Remodelling a minibinder against 5-formyltetrahydrofolate cyclo-ligase

A phenylalanine on a loop is the most distinctive residue at this site on 5-formyltetrahydrofolate cyclo-ligase from Propionibacteriales. It shares the site with an arginine-rich helix and a loop bearing two adjacent alanines. All structures and binding changes described here are computed, not measured.

Target sequence: MSQPKSRTAKQDLRRRLLTGRSRRSPIEVERAGHGLADQMAGLIQQAGASTVAAYLSVAAEPETGPLIERLHAQGITVLLPLVDAEHDLDWAAFGPNETRPGRFGLIEPAGARLGVTAIAAAEVICCPGLAGSIEGHRLGRGGGFYDRALARAQPGALRCLLLYDDEVLTAVPTDSHDQQVDVLVTPTRTITTSASRH

Starting minibinder, 89 residues: MSKEKEYEKIKIEGPYPPTEEQIEKLTEEVTKEVFKVLRKKFKKVGVSKKTRNAVLSYARGMISQFLMAGMEPGEVFEIITKNLVEDLN

In the starting model, the binder's second helix sets E20 and E24 against that phenylalanine, target F104. Its third helix supplies most of the other contacts. Every replacement is made in the binder, on the best design so far.

The first mutant combines E24R and F66K, which on this prediction would make binding far weaker. Binder E24 forms a salt bridge with target R103, and binder F66 lies against target L18 and T19. The mutant cannot be placed reliably, perhaps because both replacements bring positive charge to an arginine-rich surface.

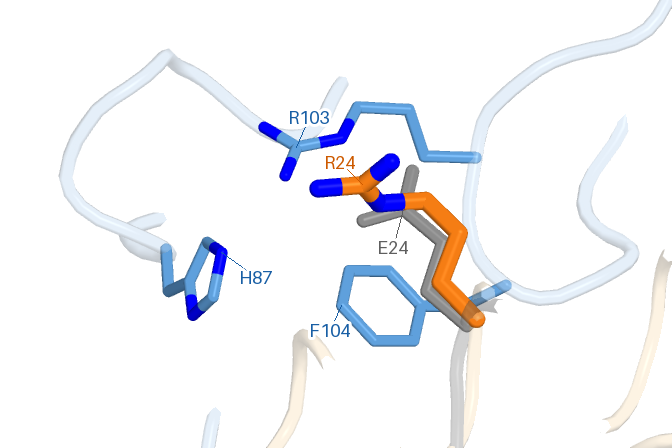
E24R is overlaid on the earlier pose, with the old side chain gray, the new one orange, and target H87, R103 and F104 blue. These views use one predicted model apiece and draw its polar contacts as dashes; some don't hold up in repeat predictions, and the text doesn't count them.

Think of R60G with Q65L as a large predicted downgrade. Binder R60 donates hydrogen bonds to the target backbone at G102 and L106, while binder Q65 touches target L18. Glycine has no side chain to make those bonds and tends to loosen helices, which may help explain why no dependable pose emerges.

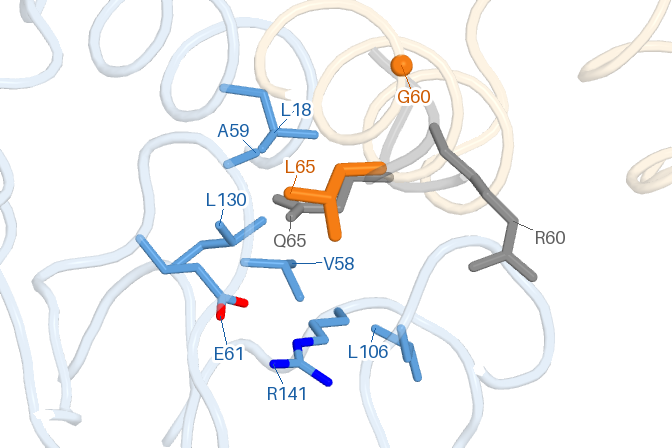
Q65L and R60G are shown with target L18, E61, L106 and R141.

What R60M with F66Q does to modelled binding is reduce it sharply. Methionine cannot reproduce the arginine's hydrogen bonds, and glutamine offers target L18 a polar group in place of a ring. The binder's position becomes uncertain, and either loss could be responsible.

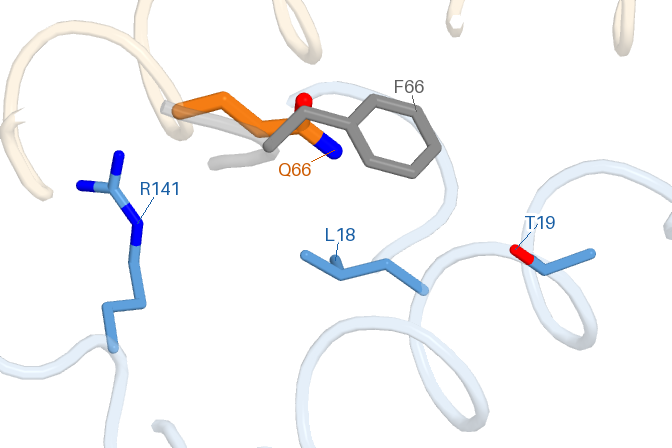
F66Q is shown with target L18, T19 and R141.

The E24F and M68Y mutant looks like a much worse binder in the model. Binder F24 still touches target R103 and F104, but without the salt bridge. Binder Y68 stays on target F104 and trades the methionine's contact with target R141 for G142 and G143. The lost charge pair or the added bulk may be the cost.

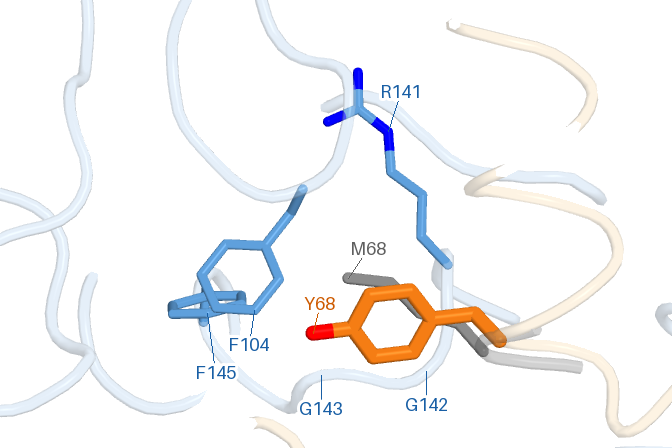
M68Y is shown with target F104, R141, G142 and G143.

With F66V alone in place, the target is predicted to be engaged far less well, and no clear pose is found. Valine is short and branched, so it probably cannot cover target L18 and T19 as the ring does, and it suits a helix less well.

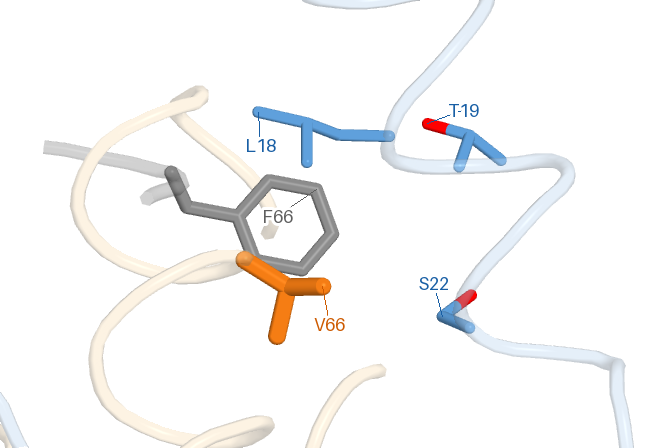
F66V is shown with target L18, T19 and S22.

The computed interaction of the F66Y and A69L mutant loses much of its strength. Binder A69 sits against target R14, with its backbone hydrogen-bonded to target R15. Leucine may crowd that spot, or the tyrosine hydroxyl may fit poorly near target L18, but the model offers no trustworthy arrangement to decide between them.

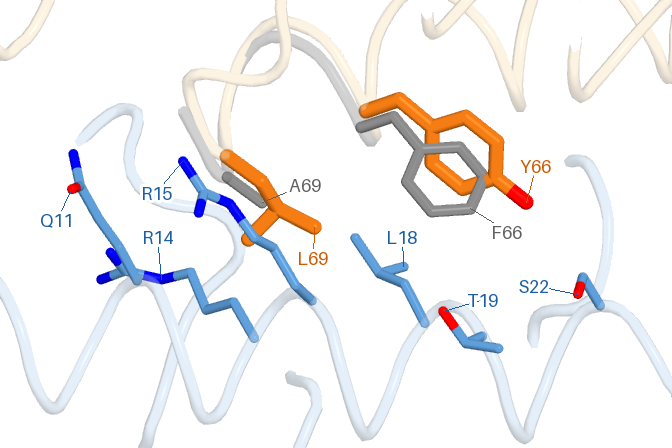
A69L and F66Y are overlaid on the earlier pose beside target R14, R15, L18 and T19.

On this prediction, R60Q with S64K would weaken binding greatly. Both original residues hydrogen-bond to the backbone of one target segment, binder S64 doing so at target F104. The complex is left ill defined, possibly because glutamine is too short or lysine too long to keep that grip.

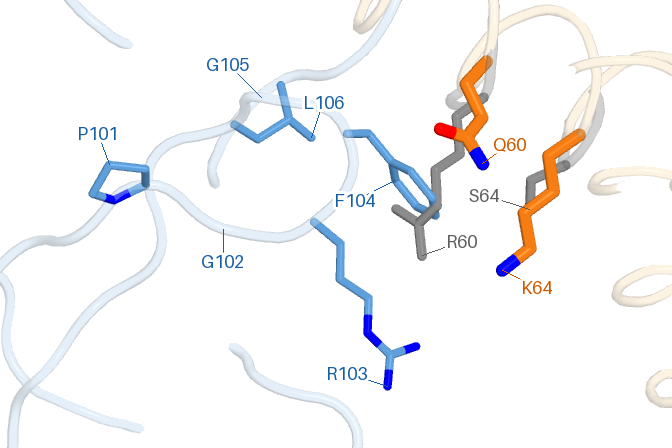
R60Q and S64K are shown with target P101 through L106.

Think of G61Y with M62Y as a steep downgrade in expected binding. Binder G61 grazes target A59 and G105, and binder M62 rests on target S22, A59 and A60. The mutant finds no convincing fit, suggesting too little room for two rings where the helix approaches so closely.

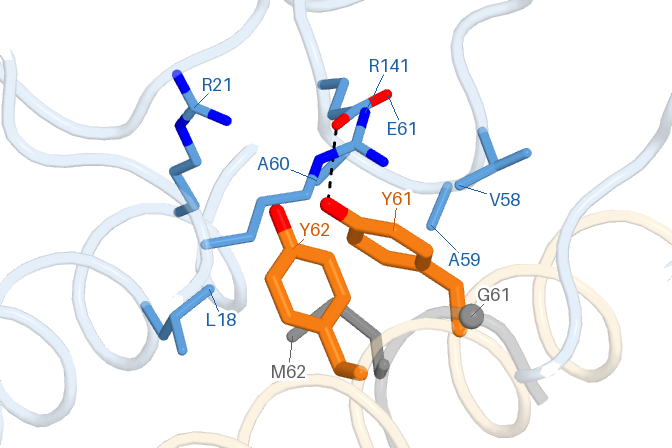
M62Y and G61Y are shown with target L18, R21, A59 and A60.

What R60Y with M62Y does to predicted binding is cut it severely, leaving the pose unresolved. The pair removes the arginine's bonds to the target backbone and puts a rigid ring where flexible methionine meets target A59 and A60. Either could matter, and the starting design remains the best so far.

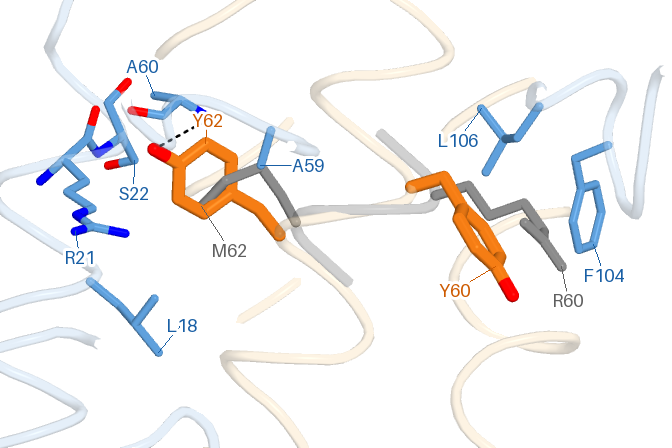
M62Y and R60Y are shown with target S22, A59, A60, F104 and L106.

The E20K mutant looks like a better binder in the model and is carried forward. Binder E20 hydrogen-bonds to target H87 and touches F104. Lysine instead lies along target H87, F104, G143 and F145 and bonds to the G143 backbone, which apparently outweighs the like charge of nearby target R148. Elsewhere, binder Y16 meets target S6, and binder Q65 gains a hydrogen bond to target E61.

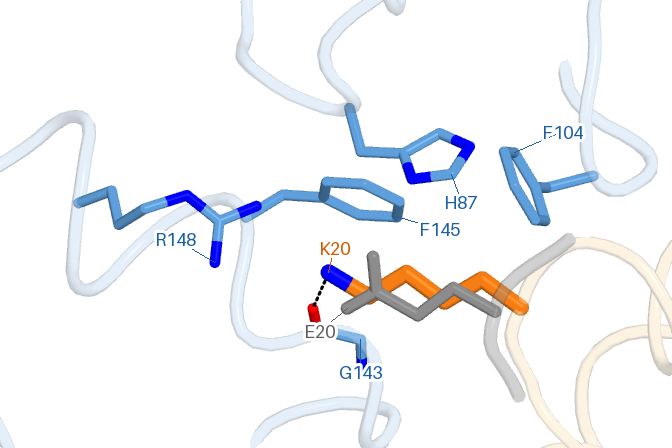
E20K is shown with target H87, F104, G143, F145 and R148.

With Y58Q and F66M in place, the target is predicted to be engaged better, and both are kept. Binder Y58 lies on target A59 and A60, whereas Q58 touches target P26 and A60 and hydrogen-bonds to the R24 backbone. Binder M66 keeps target L18 but gives up T19. As the pose shifts, binder A54 reaches target P26 and binder M62 reaches target L18 and R21. Binder Y16 leaves target K5 and S6, and binder K20 loses its backbone bond. Neither replacement can be credited alone.

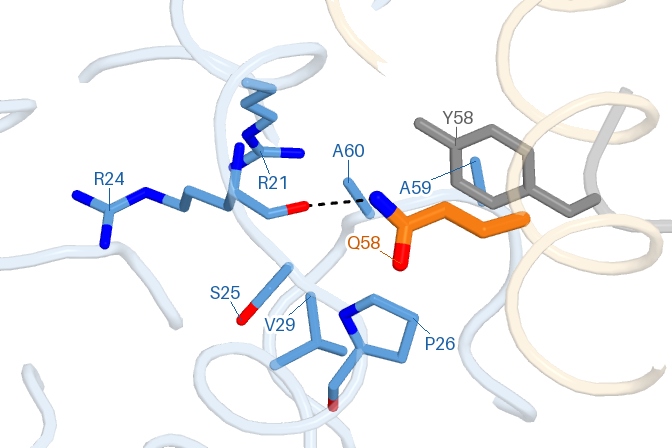
Y58Q is shown with target R24, P26, A59 and A60.

The modelled interaction of the E86T mutant keeps about the strength of the best design so far, which stays unchanged. Neither side chain at this fourth-helix position makes a lasting contact with the target.

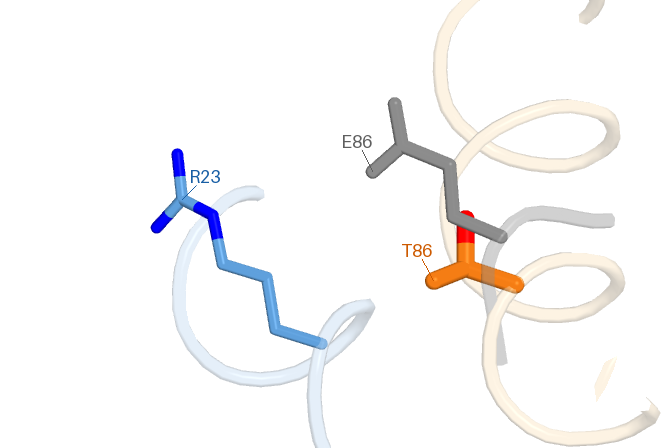
E86T is shown with target R23.

On this prediction, M62L would make binding essentially no different, so methionine stays. Leucine retains target S22 and A59 but not L18, R21 or A60, and binder A54 and Q58 leave target P26. Binder K20 regains its bond to the target G143 backbone, which may compensate.

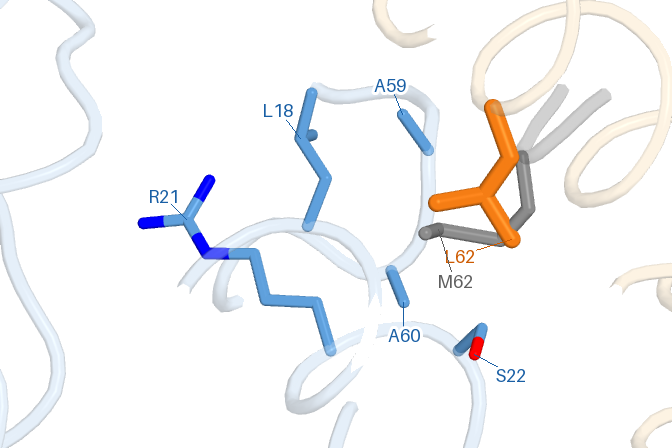
M62L is shown with target L18, R21, S22, A59 and A60.

Think of P18V with D87F as a predicted upgrade, and both are carried forward. Binder position 18, in a loop, has no persistent contact before or after. In the fourth helix, D87 only brushes target R23 and S25, while F87 settles against target S25 and P26. A ring on proline is a plausible source of the gain, although the pair is not separated.

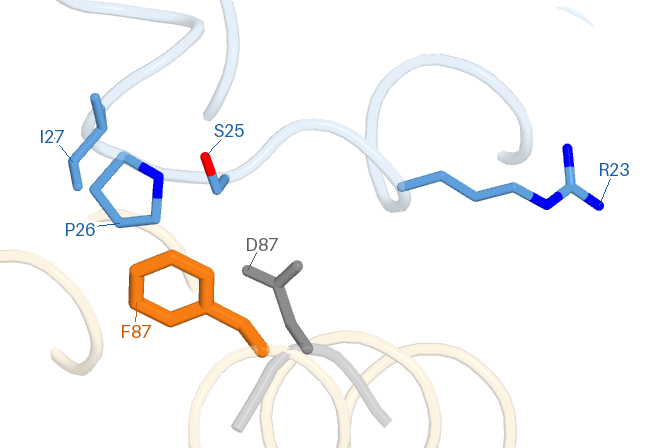
D87F is shown with target R23, S25, P26 and I27.

What G61F with M62Q does to computed binding is reduce it drastically, with no reliable placement. A ring probably crowds target A59, and glutamine is a polar substitute for a methionine that now spans target L18, R21, S22, A59 and A60.

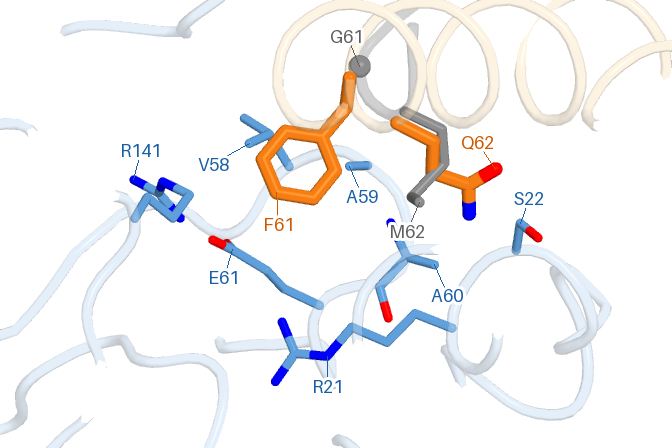
M62Q and G61F are overlaid on the earlier pose beside target R21, S22, A59 and A60.

The K20R and I80G mutant looks neither better nor worse in the model and is not kept. By now binder K20 merely lies near the like charge of target R103, and binder I80 skims target S22. Neither new residue holds a contact, though the binder moves and its L84 meets target S22.

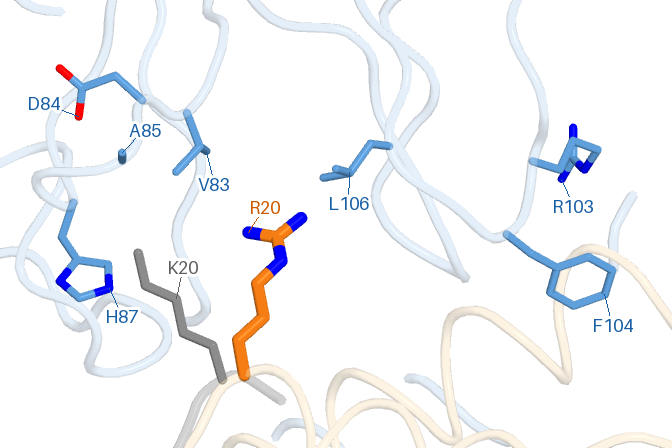
K20R is shown with target D84, H87, R103 and F104.

With F87Q in place, the target is predicted to be engaged about as well, so phenylalanine stays. Glutamine loses target P26 but keeps S25 and hydrogen-bonds to the target backbone at S22, R23 and R24, while binder V55 picks up target P26. Polar bonds seem able to stand in for the ring.

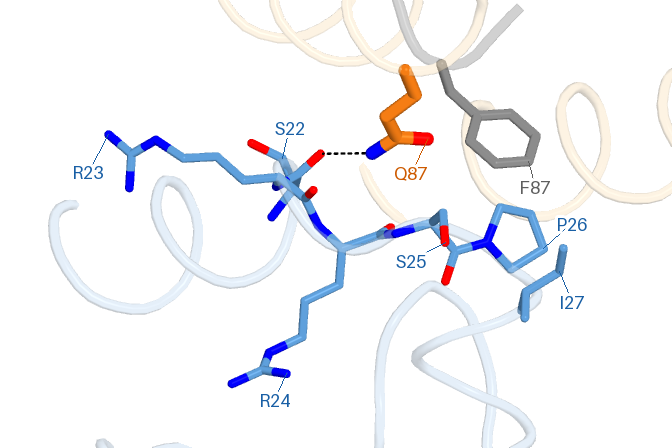
F87Q is shown with target S22 through I27.

The predicted interaction of the G61N mutant loses a great deal of strength. Where glycine just reaches target A59, asparagine presses on V58 and A59, and the binder shifts. Binder Q58, M62 and Q65 lose target A60, R21 and L18 respectively, though binder K20 gains target R103 and binder M68 gains target F104. Even a modest side chain appears to lever the helix out of place.

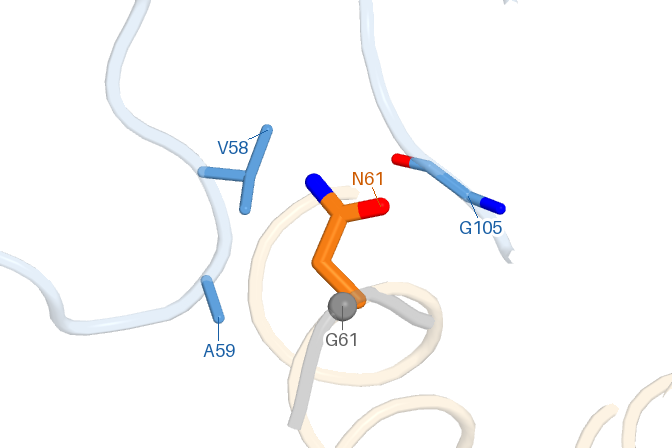
G61N is shown with target V58, A59 and G105.

The best design overall carries P18V, E20K, Y58Q, F66M and D87F. It is predicted to bind far better than the start, with a confidently modelled interface.

Final sequence: MSKEKEYEKIKIEGPYPVTKEQIEKLTEEVTKEVFKVLRKKFKKVGVSKKTRNAVLSQARGMISQMLMAGMEPGEVFEIITKNLVEFLN

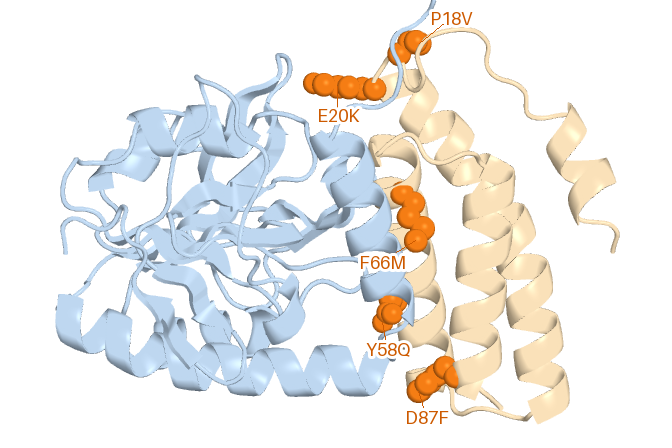
The final complex shows the target in pale blue and the binder in pale orange, with side chains that differ from the start as orange spheres.

The predictions favor a third helix lying close against target L18, A59 and A60. On the binder, this means glycine at 61, a flexible nonpolar residue such as methionine or leucine at 62, and phenylalanine or methionine at 66. Glutamines at 58 and 65 supply hydrogen bonds to target R24 and E61. From the fourth helix, binder E75 pairs with target R15, binder N83 bonds to target S22, and position 87 accepts either phenylalanine or glutamine. Lysine is favored over glutamate at binder position 20, although its early contacts do not last.

The clearest things to avoid are a side chain at binder position 61 and valine at 66. Replacing binder R60 or E24 also fares badly in the starting design, but only paired replacements support that warning, and neither the R60 hydrogen bonds nor the E24 salt bridge appears in the final predicted interface.